# A nanobody against a Phenylobacterium carrier domain

The target is a carrier domain-containing protein from an unclassified Phenylobacterium.

Target sequence: MEFNELRQLMADVFECDAEKITIDSTPDTLEAWDSLRLLDLILAIEQQADIEISPDRLEDMMSVPAILGIIKETQAGR

Starting nanobody: EVQLVESGGGLVQPGGSLRLSCAASGVTGPIYLMGWFRQAPGKGREFVATHRSWRGTERTNYADSVKGRFTISRDNAGNSVYLQMNSLRAEDTAVYYCLFVILGPPPSSLLLLYWGQGTQVTVSS

In silico complex, binder last:
């Protein structure tokens, strides 16, 4: 899953404009990014990418690069 | 504070069965996921099984190596998770860890991960 796909999922889940979401976005920069929305985002990612993110990685999903990295590792089977 | 207590490990012959338990105390928020991981000597920690509940949907998942042999379950009071392990093999030998993922309250962005101290399972003829 590439950034533009993730960006659109985040916009849909956080109910905000996709243009507000950048590679530098974190929970500190996006008010809608809380634990409830993060869980909804994780399920949307898993459904769209047809993957299952290991639960021991969930605490690390606190930035756009971290989320992209975890998705790519999960898709590669690493 | 949240504390997890694992039990049920031990020594068993190949083909045998064990039931692991993990009881949580001090839980003050919704539990999103309960699960089991294992670590054999000299290897990385490996996913075994999960039970997750979100938005009224419950789902279990298993590693391919344990499907059909292991069953995850929980009690209805909500704070204990179990792993029934049947048809045990030498390659199942590991320290087994339970994991709870608990929701931080809004506006918090935190998912809180709690791990047990581990229980040894040894499958040896």
């Amino acid at each position: 899953m590439e950034f533009n796909e993730l960006r659109q999922l985040m916009a849909d889940v956080f109910e905000c404009d996709a243009e507000k979401i950048t590679i530098d976005s974190t929970p500190d920069t996006l008010e809608a990014w809380d634990s409830l929305r993060l869980l909804d985002l994780i399920l949307a990612i898993e459904q769209q990418a047809d993957i299952e993110i290991s639960p021991d990685r969930l605490e690390d999903m606190m930035s756009v690069p971290a989320i992209l990295g975890i998705i790519k590792e999960t898709q590669a089977g690493r | 504070e949240v504390q997890l207590v694992e039990s049920g490990g031990g020594l068993v012959q190949p083909g045998g069965s064990l039931r692991l338990s993990c009881a949580a105390s001090g839980v003050t928020g919704p539990i999103y996921l309960m699960g089991w991981f294992r670590q054999a000597p000299g290897k990385g920690r490996e996913f075994v099984a999960t039970h997750r509940s979100w938005r009224g949907t419950e789902r279990t998942n298993y590693a391919d190596s344990v499907k059909g042999r292991f069953t995850i379950s929980r009690d209805n009071a909500g704070n204990s998770v179990y792993l029934q392990m049947n048809s045990l093999r030498a390659e199942d030998t590991a320290v087994y860890y339970c994991l709870f993922v608990i929701l931080g309250p809004p506006p918090s962005s935190l998912l809180l991960l709690y791990w047990g101290q581990g229980t040894q399972v040894t499958v040896s003829s």

Structures and binding outcomes here are all computed, not measured. Residues are numbered sequentially along each chain, without an antibody scheme.

The nanobody covers a largely helical surface. Its Tyr32, Trp54, Leu103 and Leu111 surround target Leu39, while CDR2 arginines pair with target Asp40, Glu46 and Glu52. CDR3 stretches from target Ser35 to Glu59. Each mutant is made from and compared with the reference, the best design so far.

## 1. p.Arg52His/p.Leu99Arg/p.Ser109Thr

Binder Arg52 forms salt bridges with target Glu46 and Glu52. In CDR3, Leu99 touches target Pro55, and Ser109 meets target Pro27 and Asp34.

These edits lower predicted affinity. The mutant has no reliable placement, so contacts cannot explain the loss.

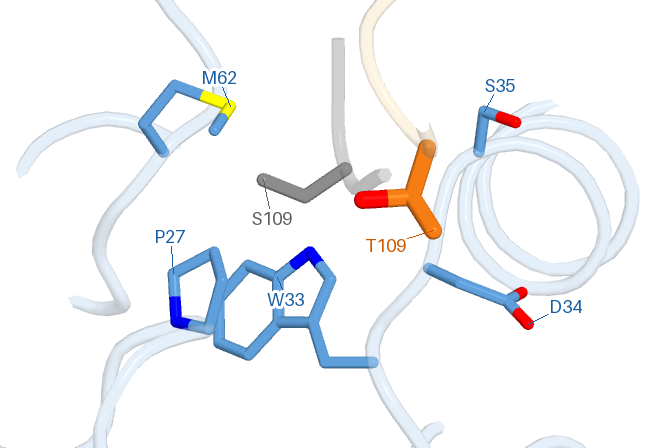
Edit p.Ser109Thr, laid onto the earlier pose near target Pro27 and Asp34, with the old side chain gray, the new orange and target residues blue. The close-ups each come from a single predicted structure, whose polar contacts are dashed; the discussion ignores those that don't recur across predictions.

## 2. p.Tyr32Phe/p.Leu33Ile/p.Arg59Tyr

In CDR1, Tyr32 rests on target Leu39 and Leu58, and Leu33 on target Pro55. In CDR2, Arg59 pairs with target Glu52.

Swapping these in leaves predicted binding about equal. Phe32 and Ile33 keep the nonpolar contacts. Tyr59 makes no lasting contact, but binder Arg52 gains a hydrogen bond to target Ile53's backbone, possibly compensating.

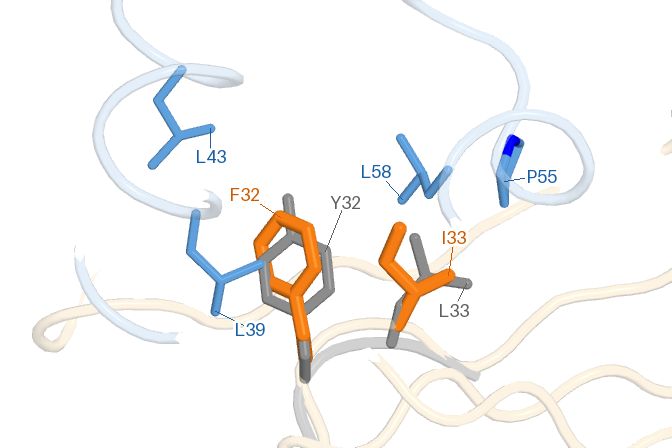
Edits p.Tyr32Phe/p.Leu33Ile beside target Leu39, Pro55 and Leu58.

## 3. p.Tyr32Asp/p.Leu99Asp/p.Leu113Tyr

Binder Tyr32 and Leu99 cover the nonpolar patch around target Leu39 and Pro55. Leu113, in CDR3, lies against target Asp56 and Glu59.

The model indicates greatly impaired binding, with no dependable pose. Carboxylates plausibly suit neither this patch nor its acidic border, though no edit is isolated.

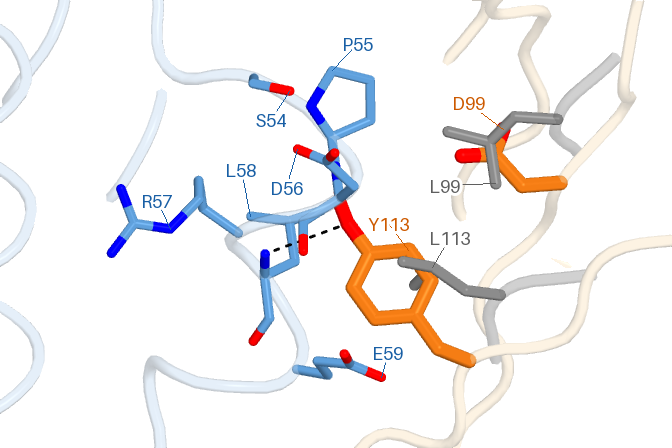
Edits p.Leu99Asp/p.Leu113Tyr near target Pro55, Asp56 and Glu59.

## 4. p.Leu113Asn

Binder Leu113 offers target Asp56 and Glu59 only nonpolar contact.

After the edit, predicted affinity is about the same. Asn113 hydrogen-bonds to target Glu59 and the backbone of Asp56, perhaps just repaying the cost of shedding water. The starting design remains the reference.

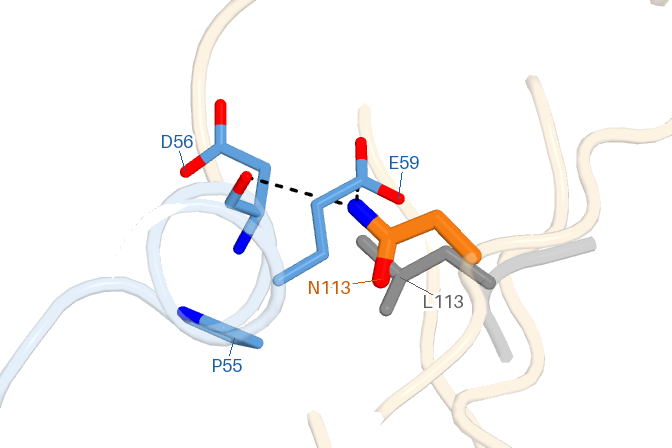
Edit p.Leu113Asn beside target Asp56 and Glu59.

## 5. p.Leu33Ala/p.Pro107Ala/p.Leu113Asn

Binder Leu33 sits on target Pro55, Pro107 in CDR3 grazes target Asp34, and Leu113 meets target Asp56 and Glu59.

This combination raises predicted affinity and becomes the reference. Asn113 repeats its hydrogen bonds, while the alanines contribute little contact. Binder Val101 reaches target Pro55, and binder Arg59 pairs with target Glu46, although some CDR3 contacts disappear. Since Asn113 alone was neutral, the smaller side chains may help the loops resettle.

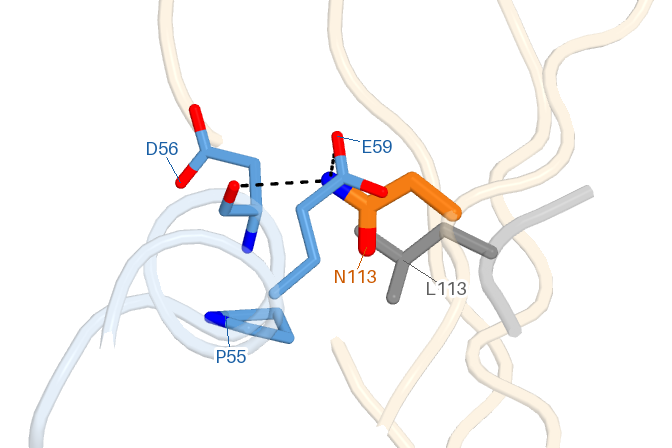
Edit p.Leu113Asn with target Pro55, Asp56 and Glu59.

## 6. p.Ala33Tyr/p.Arg52Leu/p.Trp54Tyr

Binder Ala33 skims target Pro55, and Arg52 pairs with target Glu46 and Glu52. Trp54 covers target Leu36, Leu39 and Leu43 and hydrogen-bonds to Asp40.

The substitutions leave a weaker predicted binder. Tyr33 reaches target Pro55 and Leu58, and Tyr54 retains the tryptophan's partners. Leu52 touches target Leu43 but cannot form salt bridges, one plausible cost.

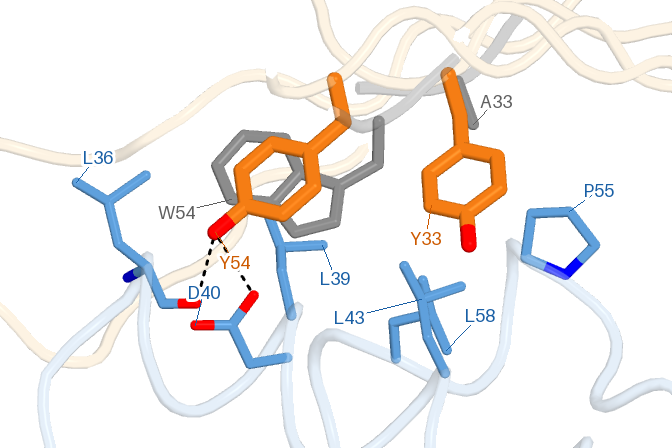
Edits p.Ala33Tyr/p.Trp54Tyr among target Leu36, Leu39, Asp40, Leu43, Pro55 and Leu58.

## 7. p.Leu111Ile

Binder Leu111, in CDR3, nestles against target Leu38, Leu39 and Leu58.

The model indicates improved binding, and Ile111 is carried forward. It touches the same leucines, so its own contacts do not explain the gain. Branching nearer the backbone may steady the loop: binder Ser108 regains a backbone hydrogen bond with target Ser35.

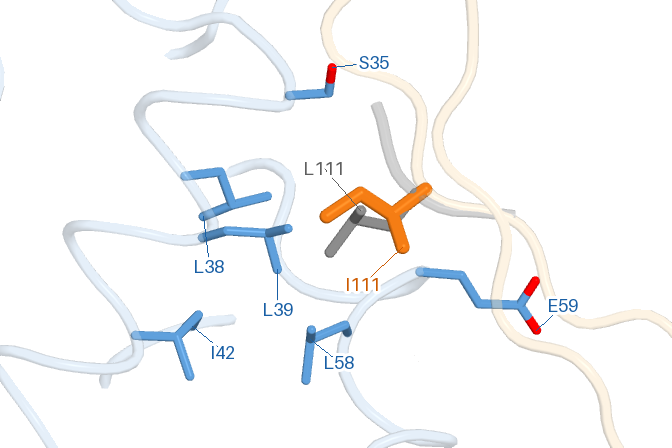
Edit p.Leu111Ile against target Leu38, Leu39 and Leu58.

## 8. p.Tyr32Arg/p.Leu110Ile/p.Ile111Leu

Binder Tyr32 covers target Leu39, Pro55 and Leu58. Leu110 brushes target Ser35, and Ile111 meets the leucine cluster.

Afterward, predicted affinity is far lower and the pose changes. Arg32 pairs with target Glu46, Leu111 moves to target Leu43, and Ile110 has no steady partner. Replacing a central ring with a charge probably disfavors the original seating.

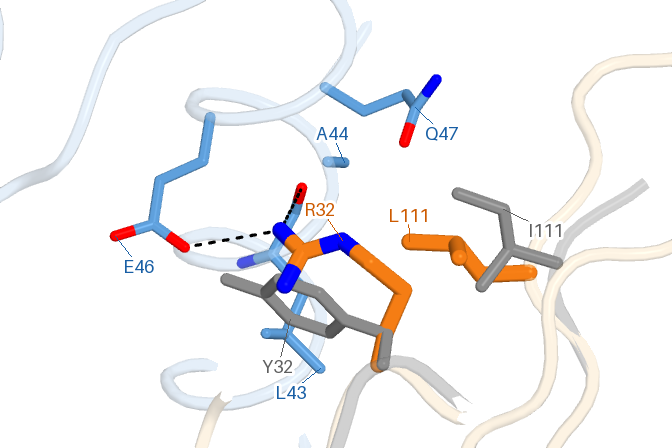
Edits p.Tyr32Arg/p.Ile111Leu near target Leu43 and Glu46, with the old binder laid onto the new pose.

## 9. p.Pro106Thr/p.Ala107Pro/p.Ser108Lys

In CDR3, Pro106 grazes target Asp34, Ala107 has no steady partner, and Ser108 shares a backbone hydrogen bond with target Ser35.

These edits raise predicted affinity and join the reference. The restored Pro107 contacts target Asp34 and Leu36, and its backbone bonds to Ser35. Lys108 lies along target Asp34 and hydrogen-bonds to the backbones of Glu31 and Trp33; Thr106 only brushes target Ser35. A stiff proline and a long hydrogen-bond donor plausibly suit this loop-to-helix junction together.

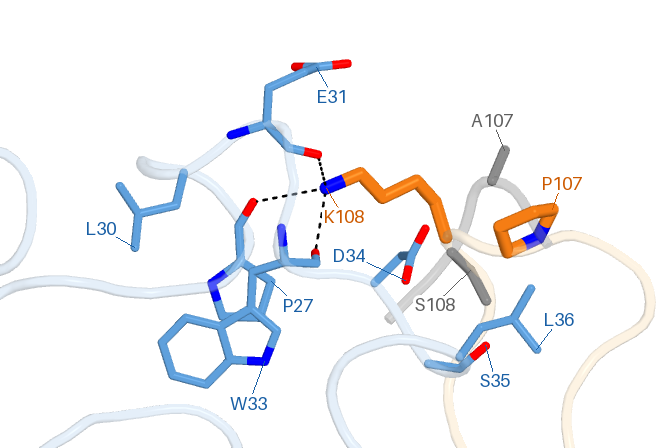
Edits p.Ala107Pro/p.Ser108Lys beside target Glu31, Trp33, Asp34, Ser35 and Leu36.

## 10. p.Asn113Asp

Binder Asn113 hydrogen-bonds to target Glu59 and the backbone of Asp56.

Swapping in aspartate weakens predicted binding. Its backbone still bonds to target Glu59, but its side chain loses the amide's bonds and brings negative charge close to that glutamate. Because leucine was tolerated earlier, repulsion is the likelier cause.

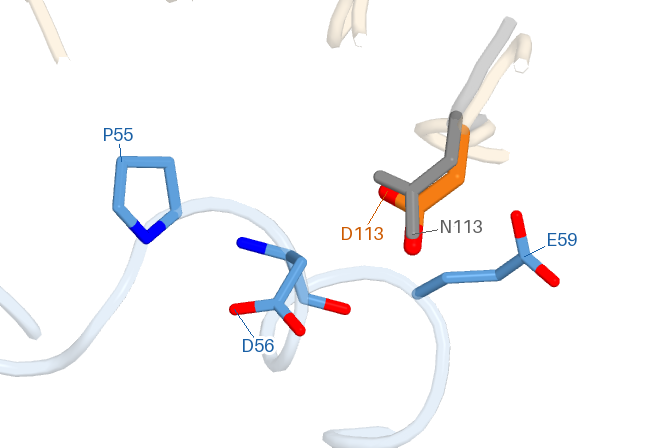
Edit p.Asn113Asp next to target Asp56 and Glu59.

## 11. p.Gly29Phe/p.Trp54Tyr/p.Asn113Leu

Gly29, in CDR1, makes no steady contact. Binder Trp54 spans target Leu36, Leu39, Asp40 and Leu43, and Asn113 bonds to target Asp56 and Glu59.

Modelled binding is greatly impaired. Phe29 finds no partner, and Leu113 forfeits the hydrogen bonds. Tyr54 keeps the bond to target Asp40 but trades packing against Leu36 for a bond to its backbone. These losses may add up.

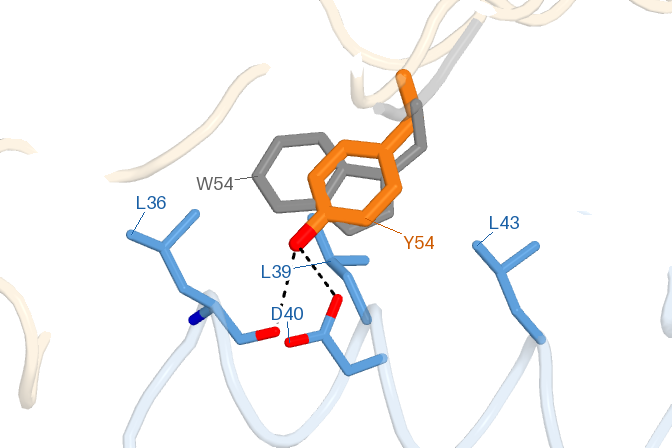
Edit p.Trp54Tyr among target Leu36, Leu39, Asp40 and Leu43.

## 12. p.Tyr32Leu/p.Ala33Ser/p.Leu103Phe

Binder Tyr32 covers target Leu39, Pro55 and Leu58, and Ala33 touches Pro55. Leu103, in CDR3, meets target Ser35 and Leu39.

After these edits, predicted affinity is much lower. Leu32 and Ser33 make only glancing contacts, Phe103 exchanges target Leu39 for Leu36, and binder Trp54 loses its bond to target Asp40. The nonpolar center appears poorly filled.

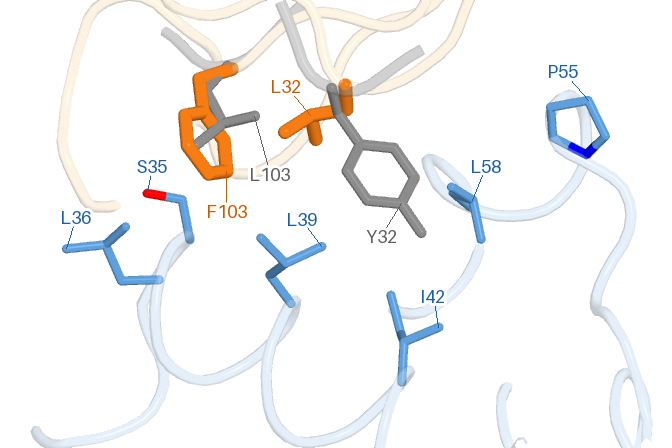
Edits p.Tyr32Leu/p.Leu103Phe around target Ser35, Leu36, Leu39, Pro55 and Leu58.

## 13. p.Arg59Gly

Binder Arg59 forms a salt bridge with target Glu52.

This edit lowers predicted affinity, and Gly59 contacts nothing steadily. Mutant 2 tolerated losing the bridge, but binder Arg52 also paired with target Glu52 in that reference, a link since lost. The bridge may now matter more, or glycine may loosen CDR2.

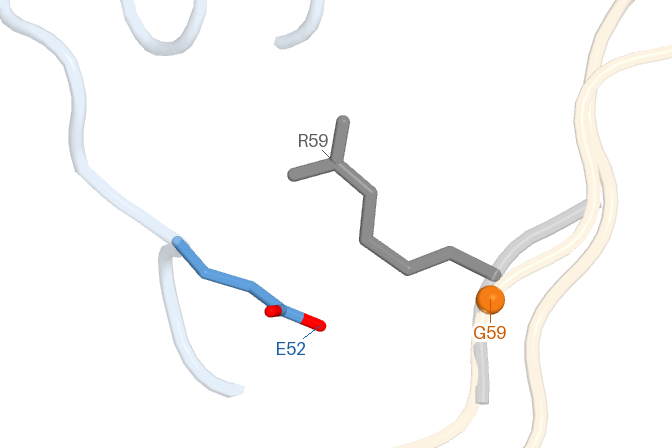
Edit p.Arg59Gly opposite target Glu52.

## 14. p.Val101Trp

Binder Val101, in CDR3, rests against target Pro55.

Tryptophan leaves a far weaker predicted binder. It touches target Pro55 and Asp56 and bonds to the proline's backbone, yet binder Asn61, Leu99 and Leu103 lose contacts with target Glu52, Asp56 and Leu39, respectively. Its bulk probably displaces the surrounding interface.

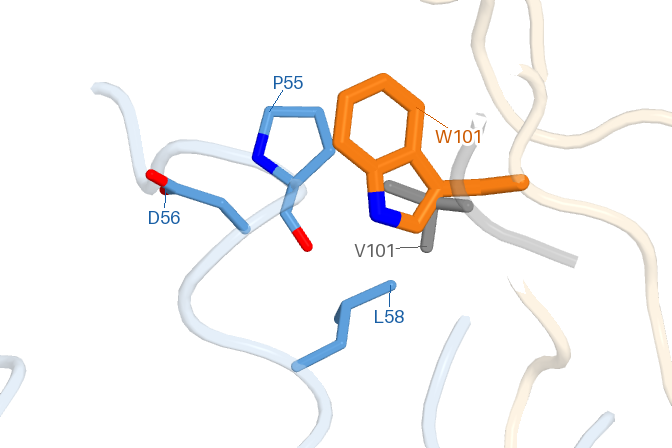
Edit p.Val101Trp beside target Pro55 and Asp56.

## 15. p.Ile111Met

Binder Ile111 now touches target Ser35 and Leu39.

The model indicates impaired binding. Met111 reaches target Leu39 and Leu58, but binder Pro107 loses a bond to target Ser35, and Lys108 leaves target Asp34. Like leucine, methionine lacks the early branch that may hold the loop steady.

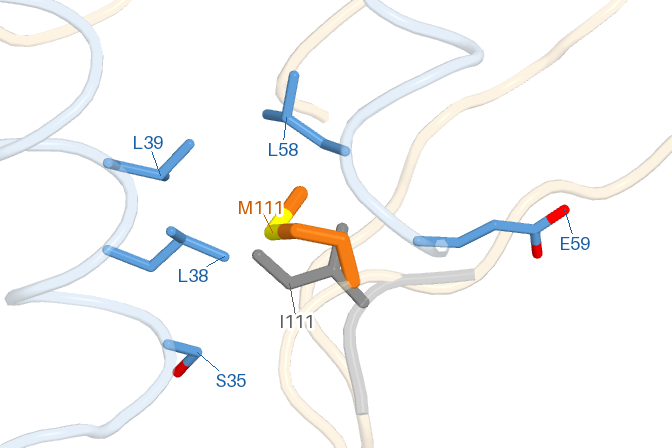
Edit p.Ile111Met near target Ser35, Leu39 and Leu58.

## 16. p.Pro107Ser/p.Lys108Ser/p.Asn113Leu

Binder Pro107 and Lys108 grip the target between Glu31 and Leu36, while Asn113 bonds to target Asp56 and Glu59.

With these edits, predicted affinity is lower. Ser107 shifts to target Pro27 and Asp28, Ser108 merely grazes target Met62, and Leu113 loses the hydrogen bonds. CDR3 seems less well anchored at both sites.

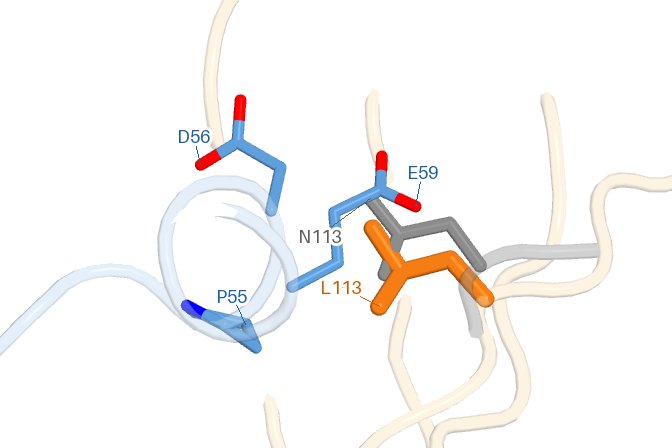
Edit p.Asn113Leu against target Asp56 and Glu59.

## What this target wants from a binder

The best design is mutant 9, which has a confidently modelled interface and far better predicted binding than the start. Its net edits are p.Leu33Ala/p.Pro106Thr/p.Ser108Lys/p.Leu111Ile/p.Leu113Asn.

Final sequence: EVQLVESGGGLVQPGGSLRLSCAASGVTGPIYAMGWFRQAPGKGREFVATHRSWRGTERTNYADSVKGRFTISRDNAGNSVYLQMNSLRAEDTAVYYCLFVILGPTPKSLILNYWGQGTQVTVSS

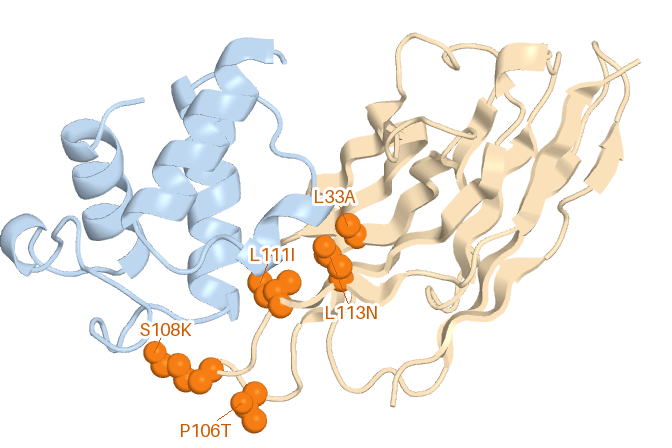
The final complex, with the target pale blue, the binder pale orange and side chains differing from the start as orange spheres.

The predictions favor closely fitted nonpolar side chains over target Leu36, Leu39, Leu43, Pro55 and Leu58: an aromatic ring at binder position 32, Trp54, Leu103, compact Ala33 and Val101, and Ile111. Of these, only positions 101 and 111 were tested singly.

Around that center, they favor binder Arg52, Arg55 and Arg59 facing target Glu46, Asp40 and Glu52, respectively. Binder Pro107 and Lys108 engage the target backbone from Glu31 to Ser35, and neutral Asn113 suits target Asp56 and Glu59.

They disfavor negative charge at binder position 113, great bulk at 101, glycine at 59, and leucine or methionine in place of Ile111. Combined edits also caution against charge at 32 or 99.